# Changing an antibody Fv against an archaeal winged helix protein

Our target is an ArnR1-like winged helix-turn-helix domain-containing protein from Archaea.

Target sequence: MAAGYRTHVSIIADILSTAKQYSYEGYDSGATVTHLIRKANVPYQRLSSIVSTLTQSGLLYENSAKYKISEKGIEFLKAYSEFKEFAESFGLKI

Starting Fv, with heavy chain (HC) and light chain (LC) each numbered sequentially: VH: QVQLVQSGAEVKKPGSSVKVSCKASGGFFYFLAIHWVRQAPGQGLEWMGEIAIFLDKADYNQRFKGRVTITADESTSTAYMELSSLRSEDTAVYYCARIFLLLEIHALDIWGQGTLVTVSS VL: DIVMTQTPLSLSVTPGQPASISCRSSQSLVDSDGGTRLHWYLQKPGQSPQLLIYEVSNRFSGVPDRFSGSGSGTDFTLKISRVEAEDVGVYYCMQSLQKPYTFGQGTKLEIK

This is the structural model for those sequences.
């Protein structure tokens, strides 16, 4: 695997994990765009496109510029973790 | 084993519909995009559309707008392509093929065996 | 749509001789990640297409090293250093940068 490798899907996982972290904190919960940019480490335009896709597909909820993970988003993270475990059983680090 | 297995050949009349299935094996169906490509007799390859499984989101070649529907059933690891309002020029072999979204290949790396659809009066 | 143009459309090659197939795209195939979304497929008689080369120059698993790809931007080449009988079929270039994904017209390779 080439140095600096990041899949589009791994960026999605970072976004959803961040949203998950902020979904359980207080009544004004949810990740801001600033939280997502910092964790995803991608340009704003790319982040905005990904978040729009995830919201339209129901992996994220948006309310008042805050983003919360949905049940479908939690299932994504579970499936992604299972793939990582599978890959690690063959000596691959993801 | 990583493979895509398609449903069998079909003979259809003009104006009818056909639905072709594509069953994936080898795990991780959730992280596939299943694409559909057709090939008329003696002709080249024509991309019809795709579905990204984890998004449940289909995108279509505009040339087929309104006639193609692509769906998937995660519980059976099966994608479907339905082509409606069939015409004689829709006679072709229909292939499913995959992109595995967790790798940086970005190409259709595994193809189904093809399904011949013959449209004749 | 991105137009993919292959030349030649037909090749007749003596076994053991090299072959070269050109593919030109109507616009750059370089993606935002710096990768180039150009791939090569072979369709042997009576078979499904099979991936040969992905991302310009990477041989897919199981593809013999006599196959190589090169190019950049809009101009790409597939080379076979020594053509064998099993190489007969139709070769397609394909772009996966922009939907609809598009293929070249195909290049039929035959043995003389």
């Amino acid at each position: 695997m080439a140095a600096g490798y990041r899949t589009h899907v791994s960026i999605i996982a970072d976004i959803l994990s961040t949203a998950k972290q902020y979904s359980y904190e207080g009544y004004d919960s949810g990740a801001t765009v600033t939280h997502l940019i910092r964790k995803a480490n991608v340009p704003y335009q790319r982040l905005s496109s990904i978040v729009s896709t995830l919201t339209q597909s129901g992996l994220l909820y948006e309310n008042s510029a805050k983003y919360k993970i949905s049940e479908k988003g939690i299932e994504f993270l579970k499936a992604y973790s299972e793939f990582k475990e599978f890959a690690e059983s063959f000596g691959l680090k993801i | 084993q990583v493979q895509l297995v398609q449903s069998g050949a079909e003979v259809k009349k003009p104006g009818s519909s056909v639905k072709v299935s594509c069953k994936a094996s080898g795990g991780f169906f959730y992280f596939l995009a299943i694409h559909w490509v057709r090939q008329a007799p003696g002709q080249g390859l024509e991309w019809m559309g795709e579905i990204a499984i984890f998004l449940d989101k289909a995108d279509y070649n505009q040339r087929f707008k309104g006639r193609v529907t692509i769906t998937a059933d995660e519980s059976t690891s099966t994608a479907y392509m339905e082509l409606s309002s069939l015409r004689s020029e829709d006679t072709a072999v229909y292939y499913c093929a995959r992109i595995f979204l967790l790798l940086e290949i970005h190409a259709l790396d595994i193809w189904g065996q093809g399904t011949l659809v013959t449209v004749s009066s | 749509d991105i137009v993919m143009t292959q030349t030649p459309l037909s090749l007749s090659v003596t076994p053991g001789q090299p072959a070269s197939i050109s593919c030109r795209s109507s616009q750059s195939l370089v993606d935002s990640d710096g990768g180039t979304r150009l791939h090569w497929y072979l369709q042997k008689p009576g078979q499904s297409p099979q991936l040969l080369i992905y991302e310009v120059s990477n041989r897919f698993s199981g593809v013999p090293d006599r196959f190589s790809g090169s190019g950049s931007g809009t101009d790409f080449t597939l080379k076979i250093s020594r053509v064998e009988a099993e190489d007969v079929g139709v070769y397609y270039c394909m772009q996966s940068l922009q939907k609809p994904y598009t293929f070249g017209q195909g290049t039929k390779l035959e043995i003389k």

Every structure and binding effect we discuss is computed, and none is measured.

## HC L102P

We begin in CDR-H3 with HC L102P, which is predicted to make a better binder than the starting design, our first baseline. Leucine lies against target V9, Y80 and F83, while proline keeps only F83. But HC F31 now reaches F83 too, and HC Y30 and E104 gain hydrogen bonds to the target backbone at F76 and H8, respectively. Proline restricts the backbone, so it may favor a loop shape that seats the other residues better. This mutant becomes the baseline.

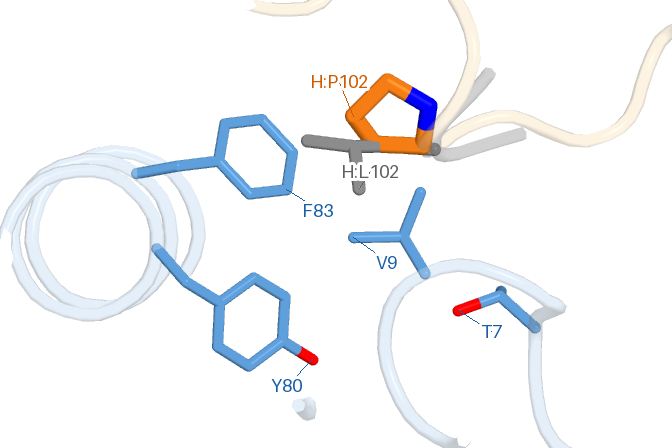
HC L102P, with the old side chain gray, the new one orange and target T7, V9, Y80 and F83 blue. Here and below, any dashes link polar atoms that lie close in one sampled model; only those that persist from model to model count as bonds in the text.

## HC F54L/LC D33W

The model suggests that HC F54L/LC D33W leaves affinity far lower than before. HC F54, in CDR-H2, nestles among target I12, L59 and F76, whereas LC D33, in CDR-L1, has no stable contact. The mutant cannot be placed reliably on the target, and we cannot separate the loss of one ring from the arrival of another.

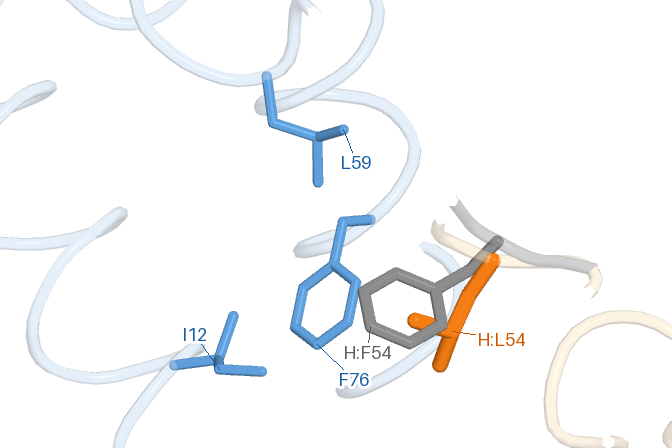
HC F54L, overlaid on the earlier pose, with target I12, L59 and F76.

## HC E104L

HC E104L, in CDR-H3, is flagged for a large predicted loss of affinity. Glutamate rests against target Y5 and T7 and hydrogen-bonds to Y5 and the H8 backbone. Leucine keeps only T7, and HC Y30 also loses its hydrogen bond. A new contact between HC L101 and target V9 apparently cannot make up for the missing polar interactions.

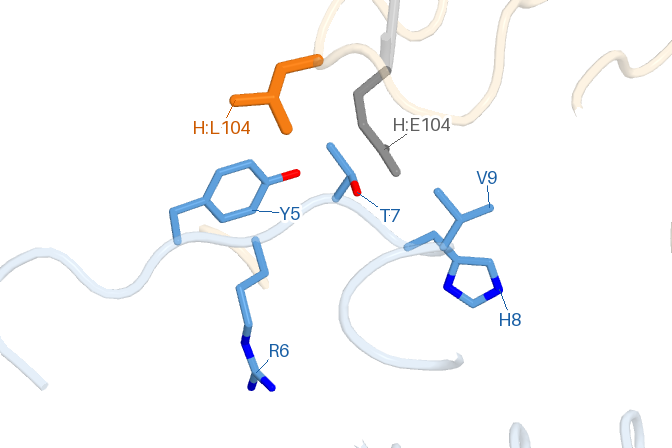
HC E104L beside target residues Y5 through V9.

## HC L55Q

For HC L55Q, in CDR-H2, the computed consequence for complex formation is a large loss. Leucine touches target T53 and S57 and makes a backbone hydrogen bond to S57. Glutamine still touches S57 but loses the rest. Perhaps leucine's fit is what holds the backbone in place.

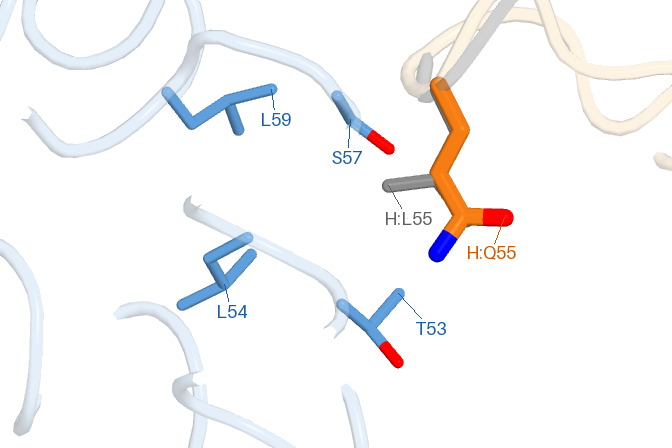
HC L55Q with target T53, L54, S57 and L59.

## HC E104D/LC R37L

Relative to the baseline, HC E104D/LC R37L makes a better predicted binder. The shorter aspartate gives up glutamate's hydrogen bonds and only grazes target R6 and H8. In CDR-L1, the new leucine brushes target R6, where arginine had no lasting contact.

Now look at the neighbors as the pose shifts. HC H106 meets target R6, LC D31 forms a salt bridge with it, and LC D33 hydrogen-bonds to target H8. Removing a positive charge near R6 while keeping an acid plausibly helps, though neither change is tested alone. We carry both forward.

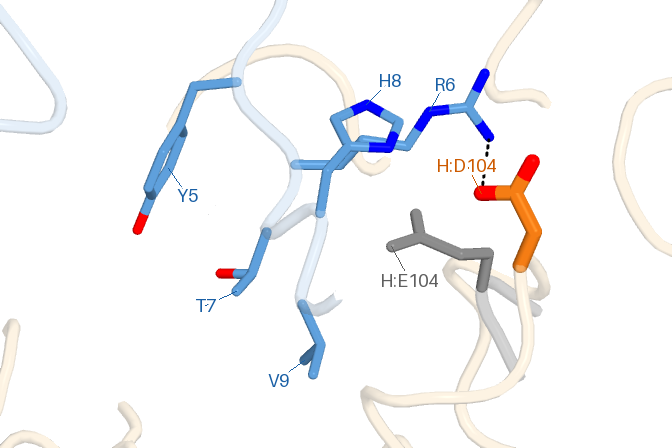
HC E104D beside target residues Y5 through V9.

## HC L55I/LC Y101S

With HC L55I/LC Y101S, the model puts affinity lower than before. Isoleucine, like glutamine, loses target T53 and the backbone hydrogen bond to S57, suggesting that shape matters here as well as hydrophobicity. LC position 101, in CDR-L3, has no regular target partner with either side chain, but could contribute indirectly.

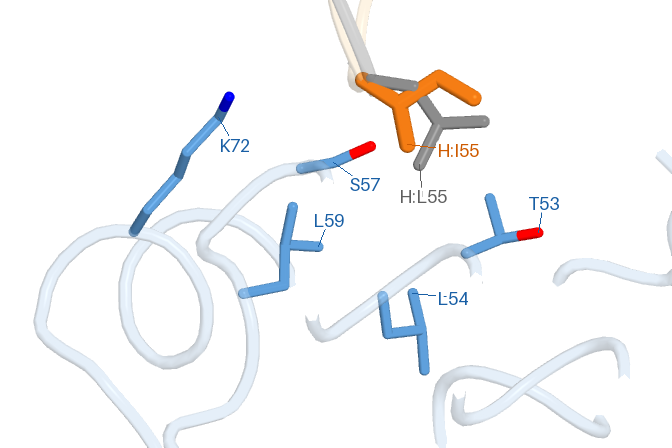
HC L55I with target T53, L54, S57, L59 and K72.

## LC S32E/L97V

LC S32E/L97V registers as probably neutral for predicted affinity. In CDR-L1, glutamate lies against target Y5, where serine only skimmed G4. In CDR-L3, shortening leucine to valine loosens the contact with target G4. These effects may cancel, or both may be unimportant. We keep the baseline.

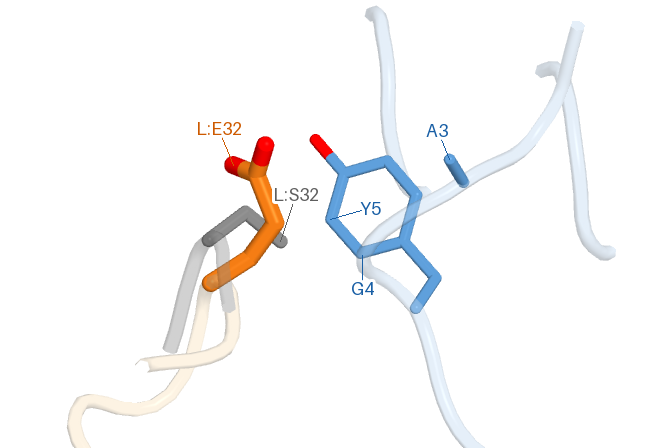
LC S32E with target A3, G4 and Y5.

## HC F54I

What does HC F54I mean for complex formation? The prediction is a large loss. Phenylalanine contacts target I12, L59 and F76, and with isoleucine no dependable arrangement emerges. This time the change stands alone, so we can infer that this hydrophobic patch favors the reach and flat face of the ring.

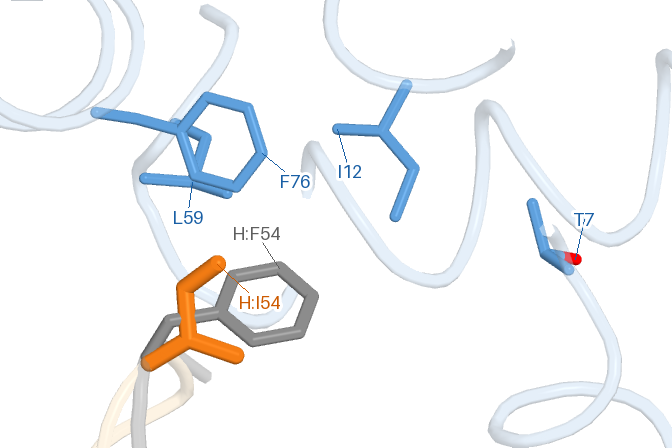
HC F54I with target T7, I12, L59 and F76.

## HC F100L

Against the baseline, HC F100L gives a roughly equivalent predicted binder. Both side chains at this CDR-H3 position lean on target F83, so an aliphatic group seems to serve as well as a ring here. The baseline keeps phenylalanine.

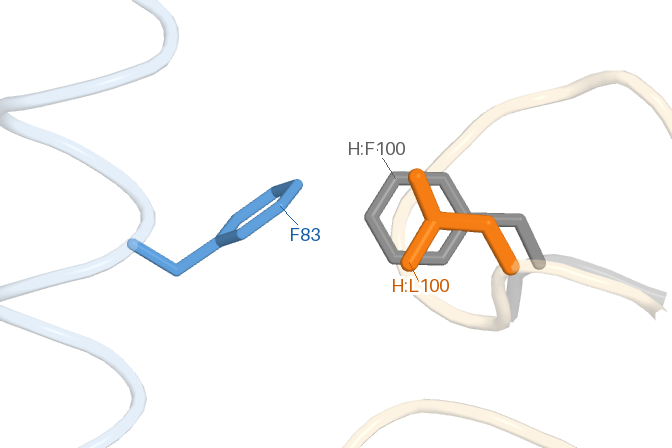
HC F100L beside target F83.

## HC F28Y/LC D31E

The model suggests that HC F28Y/LC D31E lowers affinity sharply. In CDR-H1, tyrosine preserves phenylalanine's contacts with target F83 and F86. The longer acid at LC 31, however, loses the salt bridge to target R6. The pose shifts, separating HC F31 from target F83, HC H106 from R6 and LC D33 from H8. Acid length is a plausible cause, but we cannot exclude the added hydroxyl.

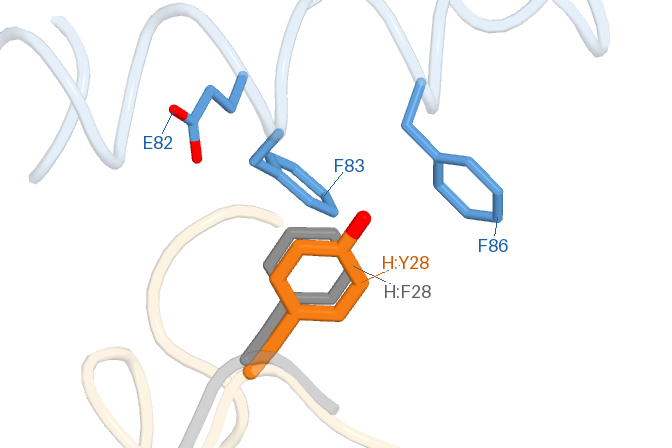
HC F28Y with target E82, F83 and F86.

## HC Y30F/LC K99L

For HC Y30F/LC K99L, the calculation signals a large affinity loss. The CDR-H1 ring still meets target F76 and A79, and LC position 99, in CDR-L3, has no persistent contact before or after. HC F31 does lose target F83, but the contacts hardly explain so large a drop.

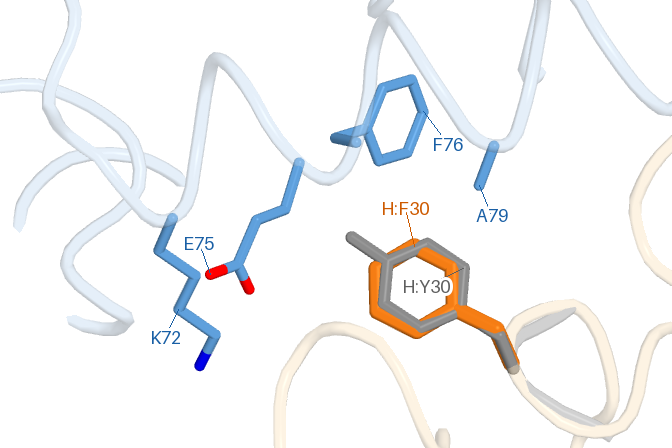
HC Y30F with target K72, E75, F76 and A79.

## HC F28W

The expected effect of HC F28W on complex formation is essentially none. Tryptophan keeps target F83 and F86 and adds E82, while LC D33 loses its hydrogen bond to target H8. There seems to be room for the larger ring but no net benefit, so we leave it out.

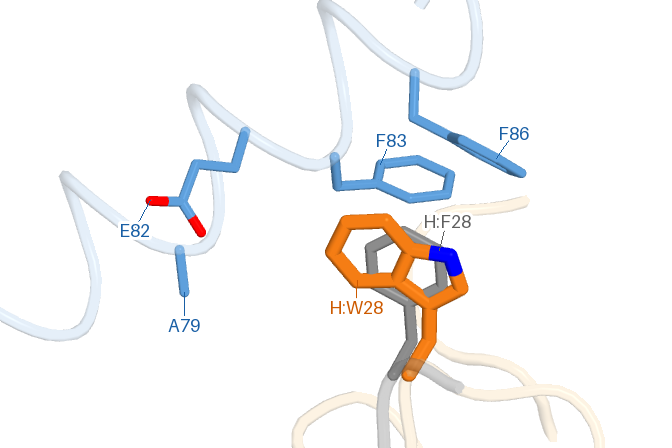
HC F28W with target A79, E82, F83 and F86.

## LC L97V/Y101F

Compared with the baseline, LC L97V/Y101F is predicted to bind about equally well. Valine trades leucine's contact with target G4 for a glancing one with A3, and neither ring at LC 101 engages the target consistently. CDR-L3 appears to tolerate these conservative changes, and the baseline stands.

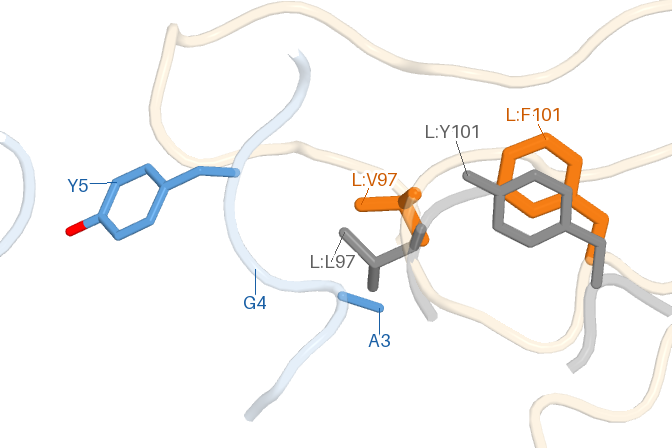
LC L97V/Y101F with target A3, G4 and Y5.

## HC Y30G/F100Y

In the model, HC Y30G/F100Y leaves affinity far below the baseline. The original rings contact target F76 and A79 from HC 30, and F83 from HC 100. The mutant has no trustworthy placement. Glycine removes a ring and may loosen CDR-H1, while tyrosine brings a hydroxyl toward a nonpolar surface, so either could contribute.

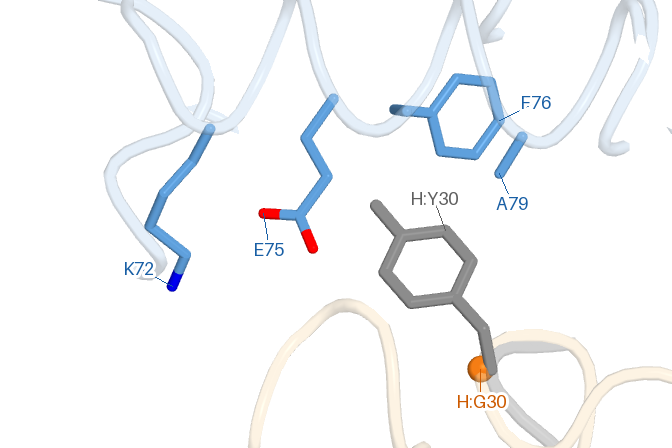
HC Y30G, overlaid on the earlier pose, with target K72, E75, F76 and A79.

## HC Y30L

HC Y30L is flagged for a predicted loss of affinity. Leucine keeps target F76 but lets go of A79, and a new contact between HC F28 and target E82 does not compensate. Tyrosine probably spans this stretch of helix better.

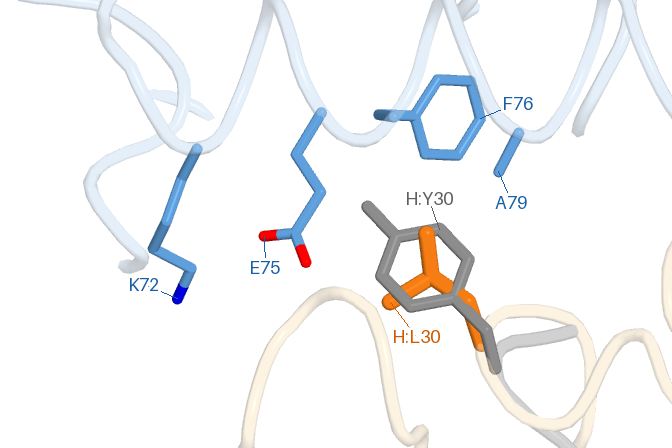
HC Y30L with target K72, E75, F76 and A79.

## HC A52V/F100L

For HC A52V/F100L, the computed consequence for complex formation is a gain. Leucine retains target F83, and HC L103 now joins it there. Neither alanine nor valine at HC 52, in CDR-H2, holds a target contact. Recall that HC F100L alone is neutral, which points to valine, by itself or together with leucine. It may help position the loops, though the contacts do not show how. Both changes enter the baseline.

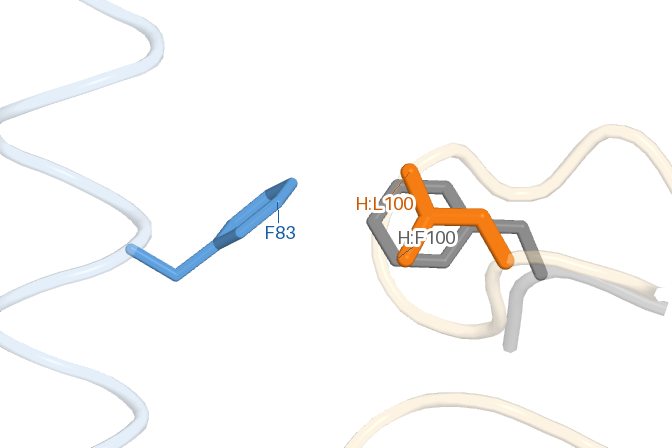
HC F100L with target F83.

## HC L55Q/LC L97A

Relative to that baseline, HC L55Q/LC L97A makes a far poorer predicted binder. Glutamine again loses target T53 and the hydrogen bond to S57, while alanine gives up a faint contact with target G4. HC P102 also parts from target V9, and HC H106 and LC D31 from R6. Given its earlier effect alone, HC L55Q may explain much of this. We keep neither change.

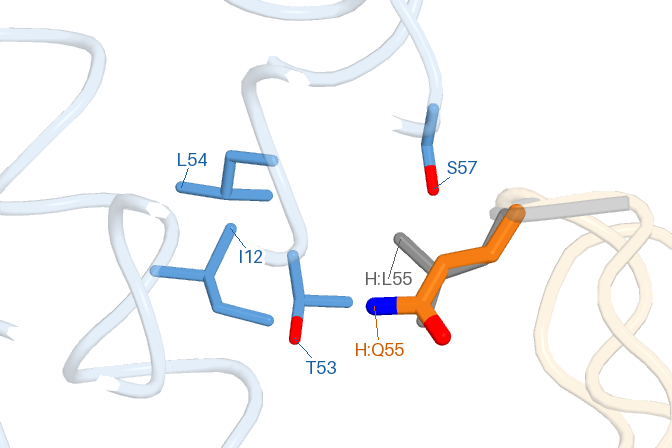
HC L55Q with target I12, T53, L54 and S57.

## The changes taken together

Our best design carries HC A52V/F100L/L102P/E104D and LC R37L. It is predicted to bind far better than the start, with a confidently modelled interface.

Final sequence: VH: QVQLVQSGAEVKKPGSSVKVSCKASGGFFYFLAIHWVRQAPGQGLEWMGEIVIFLDKADYNQRFKGRVTITADESTSTAYMELSSLRSEDTAVYYCARILLPLDIHALDIWGQGTLVTVSS VL: DIVMTQTPLSLSVTPGQPASISCRSSQSLVDSDGGTLLHWYLQKPGQSPQLLIYEVSNRFSGVPDRFSGSGSGTDFTLKISRVEAEDVGVYYCMQSLQKPYTFGQGTKLEIK

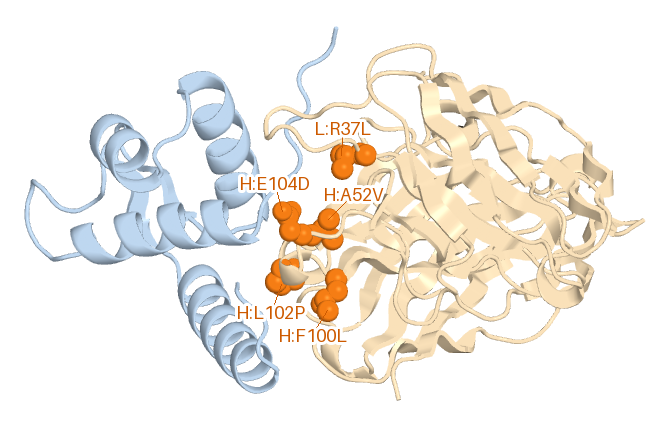
The whole complex, with the target pale blue, the binder pale orange and side chains that differ from the start as orange spheres.

So what does this target want? On its hydrophobic helical surface, the predictions favor aromatic rings: HC F54 against target I12, L59 and F76, HC Y30 against F76 and A79, and HC F31 across F76, A79, Y80 and F83. HC 28 accepts phenylalanine or tryptophan against target F83 and F86. HC 55 prefers leucine, which fits against target T53 and S57. Around target F83, the nonpolar HC L100, P102 and L103 are favored, with valine at HC 52 apparently helping indirectly.

At the target's N-terminal loop, the predictions favor short acids. In the final model, HC D104 and LC D31 form salt bridges with target R6, which is flanked by HC H106 and LC L37. LC D33 hydrogen-bonds to target H8 and pairs with R46.

The predictions argue against aliphatic replacements for HC F54 or Y30, glutamine at HC 55, and leucine in place of the acid at HC 104. HC L55I, F28Y and Y30F and LC D31E also deserve caution, although each loses only as part of a pair.